User: The target is the Clp protease adaptor ClpS from Bacteroidota: MLYASSTDTDVLLEEDVDVSTGKPADLVVYNDDHNTFEWVMKTFEEILGHTSVQSEQLALMIHLNGKATVKSAAMAELRPKREALVDRGLSAVIEGR

The starting binder is a nanobody: EVQLVESGGGVVQPGGSLRLSCAASGFILSFADMYWYRQAAGIERELIARIRFLDITSYVDSVKGRFTISRDNSENTMYLQMNSLRAEDTGLYYCAKKDSSTPYGRELIWGQGTLVTVSS

In silico complex, binder last:
């Protein structure tokens, strides 16, 4: 009786804690040929709160690899940030894990 | 504050060469999209060359093979090497930066221009 339920609860704890506010997801930005590197960096700093170093690294990854995950969080947190990135002209998509 | 200062213009004979410089301040040149434009008297400014992040370049057909855009990030300076100059290359040459305060960078920030005269 004491042997199964606590183990299953512990294994799922982090993802289950986030289920009530949304599952963990990835905010992904895809490369495009229209936005400047400077604008992408500035946008990540202002919308996502990233440091200059983080923003440069992410913008470089997007340019070189075609995309990068710029933030991972619950859907409820990502949704307004995705909308703000799109309003800034970026190709932002929320992708499930 | 973004500032762009062109230099290196002058008088040259047809077939000659000039190297224009654009000294940049107020931003990191290697991250910027940069342009050379020229303007002949009584005509709108014409885009002639672009250099983007990672030094991706493009040129209008009239200057391809003759002009080379480049930059030295350690000096924060962009260049235009102009070879095989022709009379129709005469004009005021401007460097420009895409404005990083708006999406797509539709506005440009301009230098004052440097005059190139190709005459015999």
């Amino acid at each position: 009786m004491l042997y199964a339920s606590s183990t299953d609860t512990d294994v799922l704890l982090e993802e289950d804690v986030d289920v009530s506010t949304g599952k963990p997801a990835d905010l992904v930005v895809y490369n495009d040929d229209h936005n400047t590197f400077e604008w992408v960096m500035k946008t990540f700093e202002e919308i996502l709160g990233h440091t200059s170093v983080q923003s440069e690294q992410l913008a470089l990854m997007i340019h070189l690899n075609g995309k990068a995950t710029v933030k991972s969080a619950a859907m409820a947190e990502l949704r307004p940030k995705r909308e703000a990135l799109v309003d800034r002209g970026l190709s932002a998509v929320i992708e499930g894990r | 504050e973004v500032q762009l200062v062109e230099s290196g213009g002058g008088v040259v004979q047809p077939g000659g060469s000039l190297r224009l410089s654009c000294a940049a301040s107020g931003f990191i040149l290697s991250f910027a999209d940069m342009y050379w434009y020229r303007q002949a008297a009584g005509i709108e400014r014409e885009l002639i060359a672009r250099i983007r992040f990672l030094d991706i370049t493009s040129y209008v057909d009239s200057v391809k093979g003759r002009f080379t855009i480049s930059r030295d990030n350690s000096e924060n300076t962009m260049y235009l090497q102009m070879n095989s100059l022709r009379a129709e290359d005469t004009g005021l040459y401007y460097c420009a930066k895409k404005d990083s305060s708006t999406p797509y960078g539709r506005e440009l920030i301009w230098g004052q221009g440097t005059l190139v005269t190709v005459s015999s």

Where do they meet?

Reply: All structures and outcomes here are computed, not measured. Numbering is sequential along each chain, with no antibody scheme.

The site is largely helical. The binder's CDR1 and CDR2 loops cover a mostly hydrophobic patch of target Phe37, Met41, Leu60 and His63, edged by Glu56. CDR3 lies along target His34, Asn35, Thr36, Glu38 and Trp39, with binder Lys97 forming a salt bridge to Glu38.

User: The first step changes binder Ser30 to Arg and Phe31 to Leu in CDR1, and Lys98 to Pro in CDR3. Ser30 has no stable contact, Phe31 rests against target Phe37, Met41 and Glu56, and Lys98 against Thr36. Does this reduce predicted binding?

Reply: No, it increases it, and all three substitutions carry forward. Leu31 and Pro98 keep the same partners, while Arg30 gains a salt bridge to target Glu56. That charge pair plausibly helps, though no substitution is isolated.

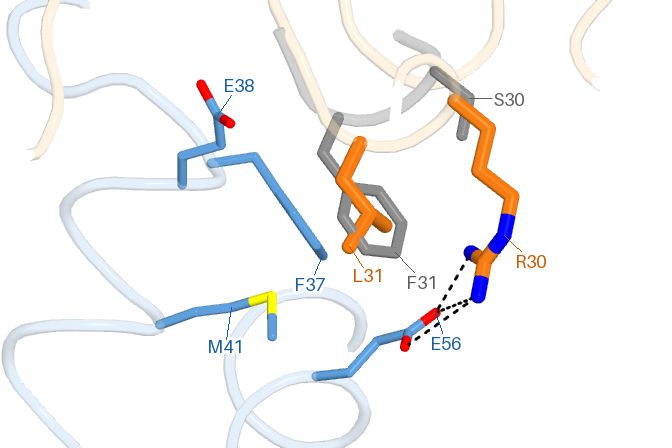
Ser30 to Arg and Phe31 to Leu near target Phe37, Met41 and Glu56, with old side chains gray, new ones orange and target residues blue. Dashes in these pictures mark polar contacts in a single prediction; the discussion ignores those that don't recur across predictions.

User: Next come Arg30 to Gly, Pro98 to Ala and Ser100 to Tyr. Arg30 pairs with target Glu56, Pro98 meets Thr36, and Ser100 in CDR3 grazes Glu38, Trp39 and Lys42. Is this predicted to strengthen or weaken binding?

Reply: It is predicted to weaken it greatly. No reliable bound arrangement emerges, so the lost salt bridge is only one possible cause.

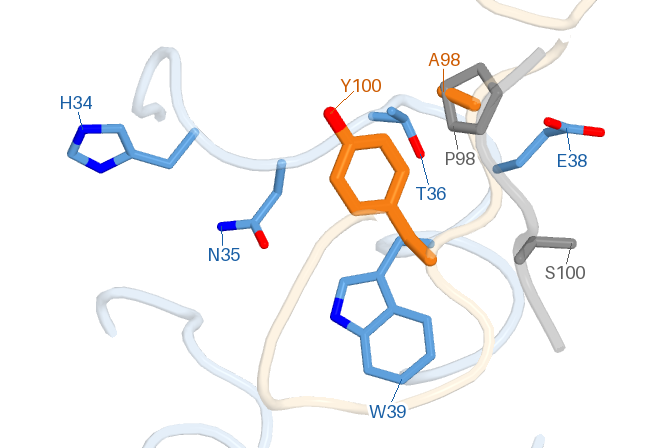
Ser100 to Tyr and Pro98 to Ala, overlaid on the earlier pose, near target Thr36, Glu38 and Trp39.

User: Phe53 in CDR2 sits against target Phe37 and Leu60. Is Phe53 to His expected to increase affinity?

Reply: No, a decrease is expected. His53 keeps Phe37 but loses Leu60, which binder Leu54 picks up. A smaller, more polar ring probably suits this hydrophobic patch less well.

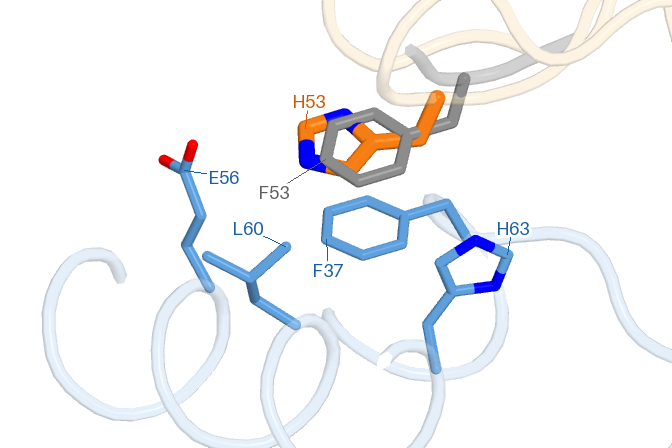
Phe53 to His beside target Phe37, Leu60 and His63.

User: Binder Asp33 in CDR1 brushes target Thr36, and Thr102 in CDR3 brushes Trp39. What is the verdict on Asp33 to Asn with Thr102 to Met?

Reply: Unfavourable; predicted binding falls sharply. The binder cannot be placed with confidence, so contacts cannot show which substitution is responsible.

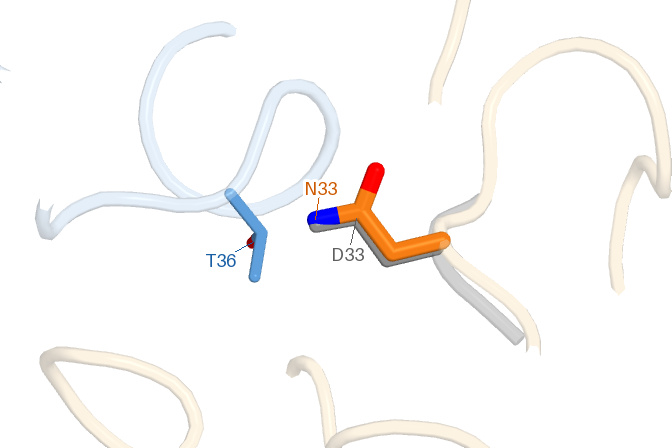
Binder Asp33 to Asn beside target Thr36.

User: Ala32 in CDR1 just reaches target Glu38, and Pro103 in CDR3 just reaches Trp39. Does Ala32 to Lys with Pro103 to Phe loosen the binder's modelled hold?

Reply: Yes, the predicted hold is much reduced, with no dependable complex. Both side chains grow, so crowding at either is possible.

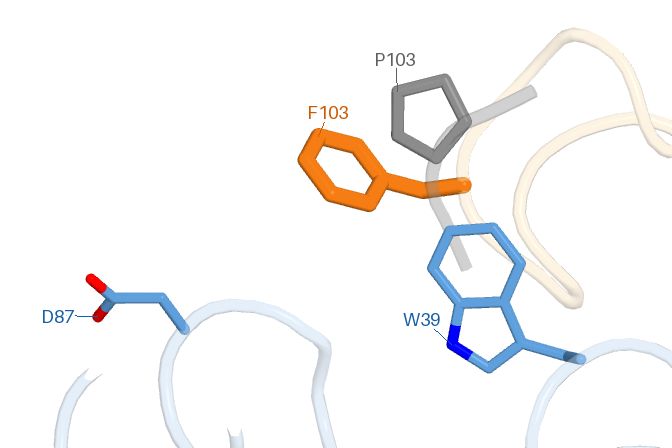
Pro103 to Phe near target Trp39 and Asp87.

User: Leu31 contacts target Phe37, Met41 and Glu56. Tyr104 in CDR3 now lies against target Arg88 and Gly89 and hydrogen bonds to the Asp87 backbone. Does Leu31 to Trp with Tyr104 to Gln reduce predicted binding?

Reply: Yes, it does. Trp31 keeps its neighbours and adds a hydrogen bond to Glu56, while Gln104 trades its partners for target His34. Bulk at 31 or lost packing at 104 could be the cost.

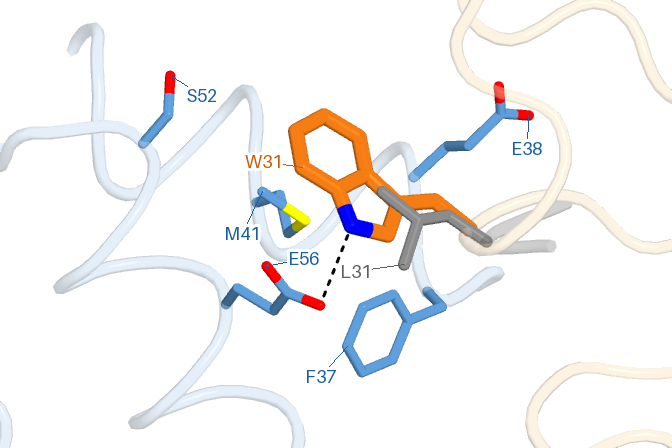
Leu31 to Trp among target Phe37, Met41 and Glu56.

User: Binder Ile56 in CDR2 skims target His63, and Tyr104 meets Asp87, Arg88 and Gly89. Is Ile56 to Arg with Tyr104 to Phe predicted to strengthen or weaken binding?

Reply: It is predicted to strengthen it, and both join the best design so far. Arg56 still only skims His63. Phe104 rests on Asp87 and Arg88 without the hydrogen bond, suggesting that the hydroxyl is dispensable.

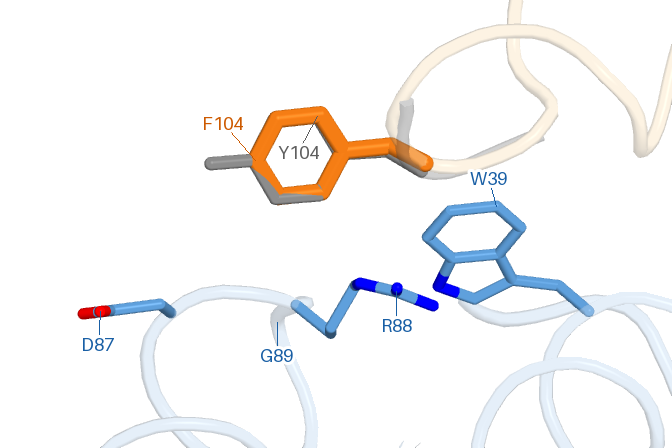
Tyr104 to Phe near target Asp87, Arg88 and Gly89.

User: With that ring against target Asp87 and Arg88, is changing Phe104 back to Tyr expected to increase affinity?

Reply: No, a decrease is expected, which isolates a benefit of Phe. Tyr104 here shifts to target His34, Asn35 and Gly89, hydrogen bonding to the Gly89 backbone. That bond may not repay the cost of stripping water from the hydroxyl.

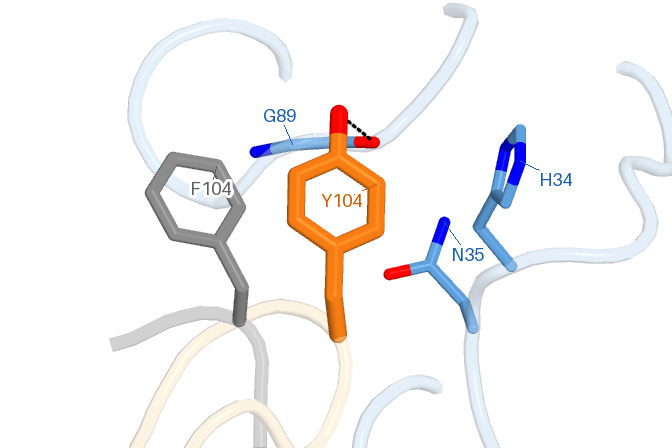
Phe104 to Tyr near target His34, Asn35 and Gly89, with the old binder overlaid on the new pose.

User: Arg56 lightly touches target His63, Pro103 grazes Trp39, and Phe104 rests on Asp87 and Arg88. What is the verdict on Arg56 to Gln, Pro103 to Val and Phe104 to Val together?

Reply: Unfavourable; computed binding drops steeply. Gln56 has no lasting contact, and both valines only brush Trp39. Val104 may be too short to reach Arg88, though the other substitutions could contribute.

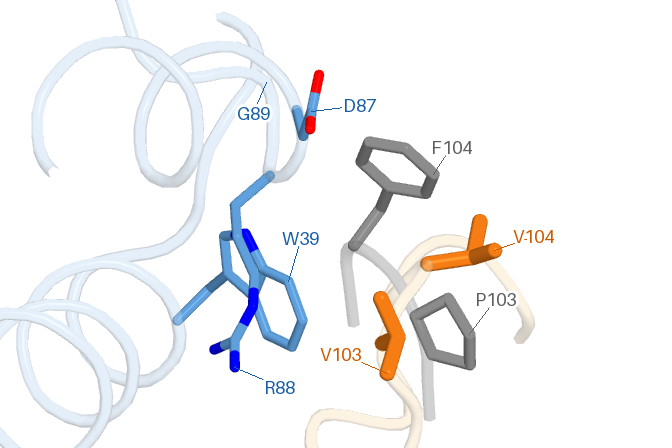
Pro103 to Val and Phe104 to Val near target Trp39, Asp87 and Arg88.

User: Phe27 in CDR1 makes only glancing contact with target Glu38. Does Phe27 to Pro loosen the modelled hold?

Reply: Yes, the predicted hold is far weaker. Pro27 has no stable contact, but so small a loss hardly explains the result. Phe27 may support the shape of CDR1, which proline could distort.

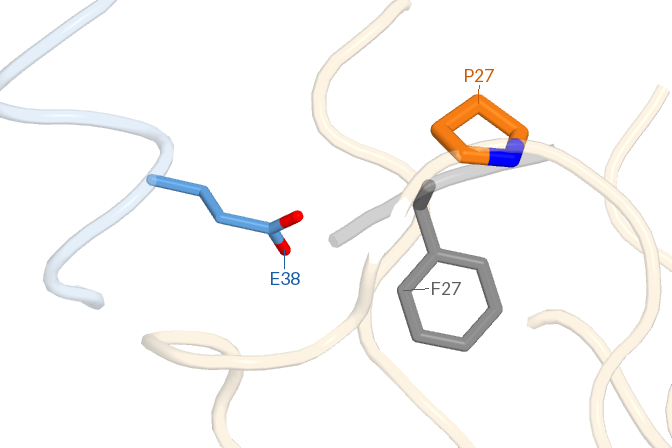
Phe27 to Pro near target Glu38.

User: Ser100 grazes target Glu38, Trp39 and Lys42. Does Ser100 to Leu reduce predicted binding?

Reply: No, it increases it, and Leu100 enters the best design so far. It settles against all three residues, although binder Pro98 loses contact with target Thr36. Leucine probably fills space beside the tryptophan ring and the hydrocarbon stems of the charged side chains.

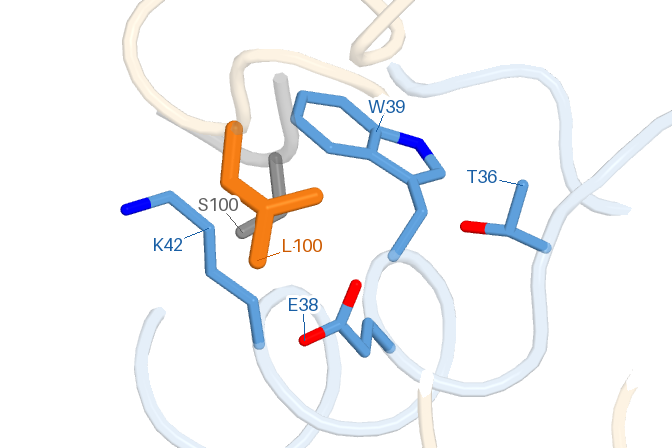
Ser100 to Leu beside target Glu38, Trp39 and Lys42.

User: Leu31 lies against target Phe37, Met41 and Glu56. Is Leu31 to Tyr predicted to strengthen or weaken binding?

Reply: It is predicted to weaken it. Tyr31 keeps those contacts and hydrogen bonds to Glu56, but binder Arg56 loses its packing against target His63. As with Trp, a bulky ring may fit less comfortably than leucine despite the added bond.

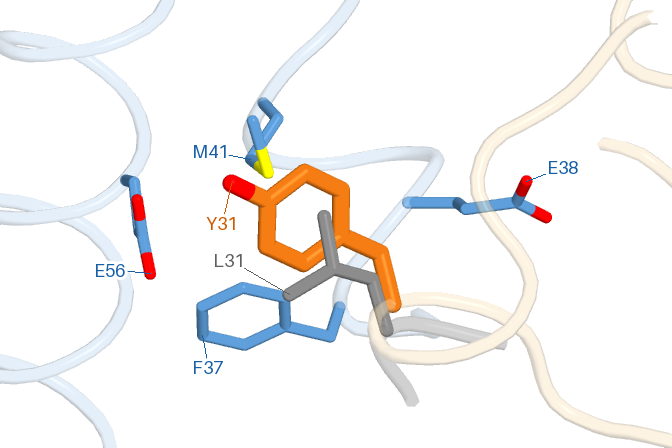
Leu31 to Tyr among target Phe37, Met41 and Glu56.

User: Ala32 now sits against target Glu38, Arg52 in CDR2 hydrogen bonds to the Asn35 backbone, and Gly105 in CDR3 skims Trp39. Are Ala32 to Arg, Arg52 to Lys and Gly105 to Met together expected to increase affinity?

Reply: No, a large decrease is expected, with no trustworthy placement of the binder. Crowding or a lost hydrogen bond could be responsible.

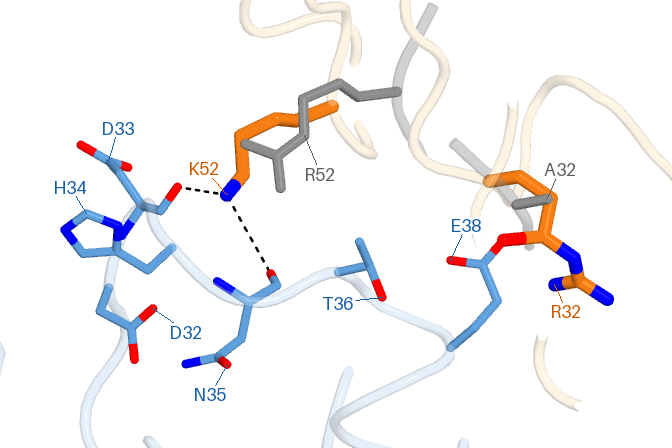
Binder Ala32 to Arg and Arg52 to Lys near target Asn35, Thr36 and Glu38.

User: Binder Arg56 leans on target His63. What is the verdict on Arg56 to Lys?

Reply: Neutral; predicted binding is about flat, so Arg stays. Lys56 hydrogen bonds to His63, apparently an even trade for the packing.

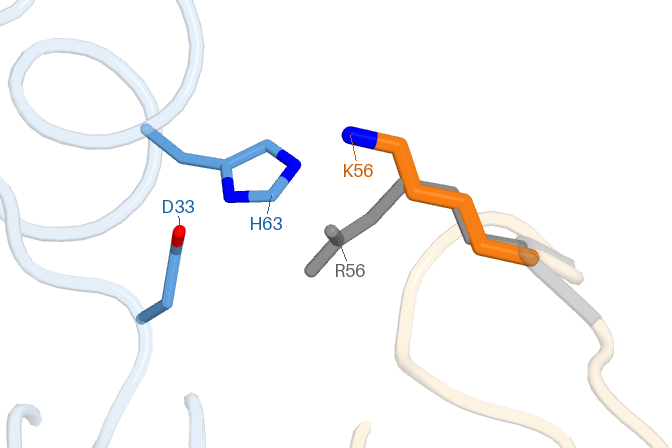
Arg56 to Lys near target Asp33 and His63.

User: Ala32 abuts target Glu38. Does Ala32 to Lys alone loosen the modelled hold?

Reply: Yes, the predicted hold is greatly reduced, and no reliable complex emerges. Lysine might seem a natural partner for glutamate, but there is probably too little room. That also fits the combined steps placing Lys or Arg here.

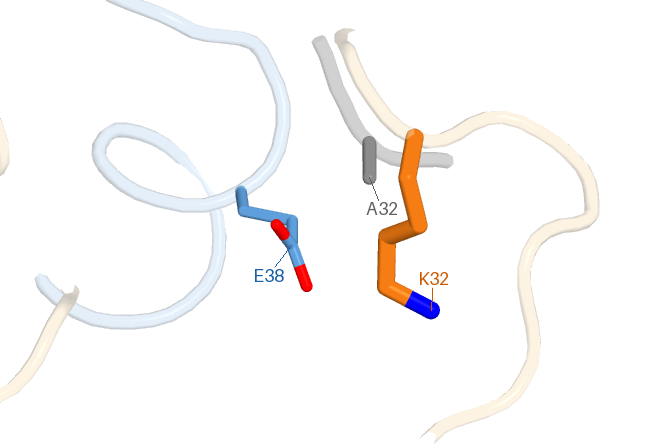
Ala32 to Lys beside target Glu38.

User: With Arg56 resting against target His63, does changing Arg56 back to Ile reduce predicted binding?

Reply: No, it roughly holds, and Arg stays. Ile56 only brushes His63, so this contact seems to matter little. The earlier paired gain probably comes from Phe104.

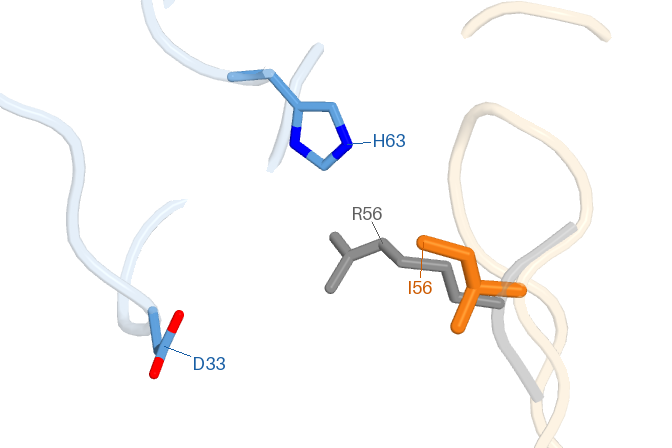
Arg56 to Ile near target Asp33 and His63.

User: Phe104 now lies against target Arg88 and Gly89. Is Phe104 to Arg predicted to strengthen or weaken binding?

Reply: Neither; predicted binding stays about the same, and Phe remains. Arg104 keeps both partners, adds target His34 and Trp39, and hydrogen bonds to Asn35. Its flat end may stand in for the ring, with the cost of partly burying a charge offsetting the extra contacts.

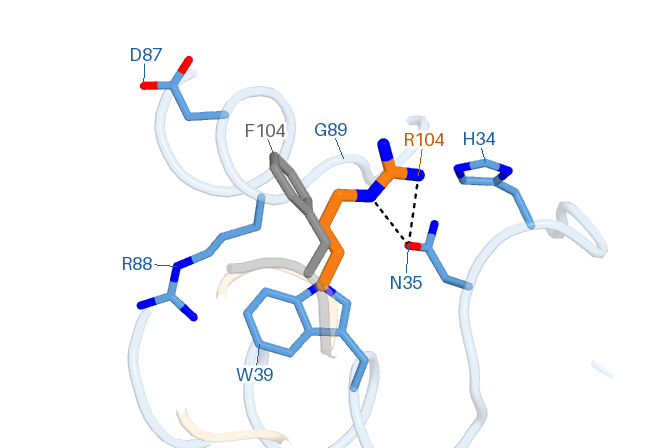
Phe104 to Arg among target His34, Asn35, Trp39, Arg88 and Gly89.

User: Which design ranks highest overall?

Reply: The design from the Ser100 to Leu step: EVQLVESGGGVVQPGGSLRLSCAASGFILRLADMYWYRQAAGIERELIARIRFLDRTSYVDSVKGRFTISRDNSENTMYLQMNSLRAEDTGLYYCAKPDLSTPFGRELIWGQGTLVTVSS

It carries Arg30, Leu31, Arg56, Pro98, Leu100 and Phe104. It is predicted to bind far better than the start, with a confidently modelled interface.

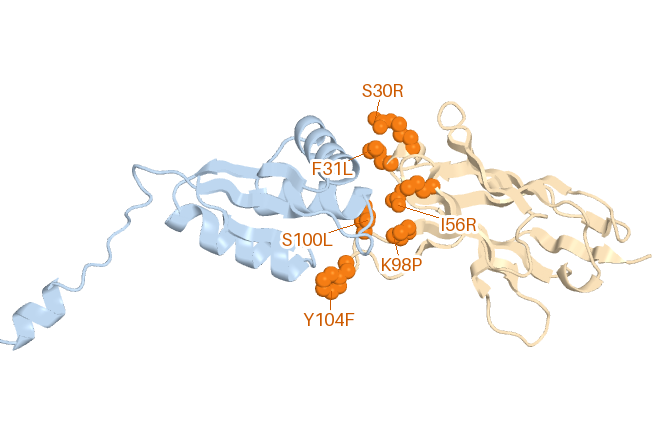
The final complex, with the target pale blue, the binder pale orange and side chains that differ from the start as orange spheres.

User: What does this target want from a binder?

Reply: The predictions favour well-fitted hydrophobic side chains: Leu31 against target Phe37 and Met41, Phe53 against Phe37, Leu60 and His63, and Leu100 against Glu38, Trp39 and Lys42. At binder position 104, beside target Arg88 and Gly89, they favour Phe over Tyr, with Arg about as good as Phe.

Around this core, binder Arg30 and Lys97 pair with target Glu56 and Glu38, and binder Arg52 bonds to the Asn35 backbone, though none is tested alone. Binder position 56 accepts Arg, Lys or Ile.

The predictions also favour keeping binder Ala32 small and Phe27 in place, and avoiding His at 53 and bulky rings at 31. An added hydrogen bond does not by itself mean better predicted binding.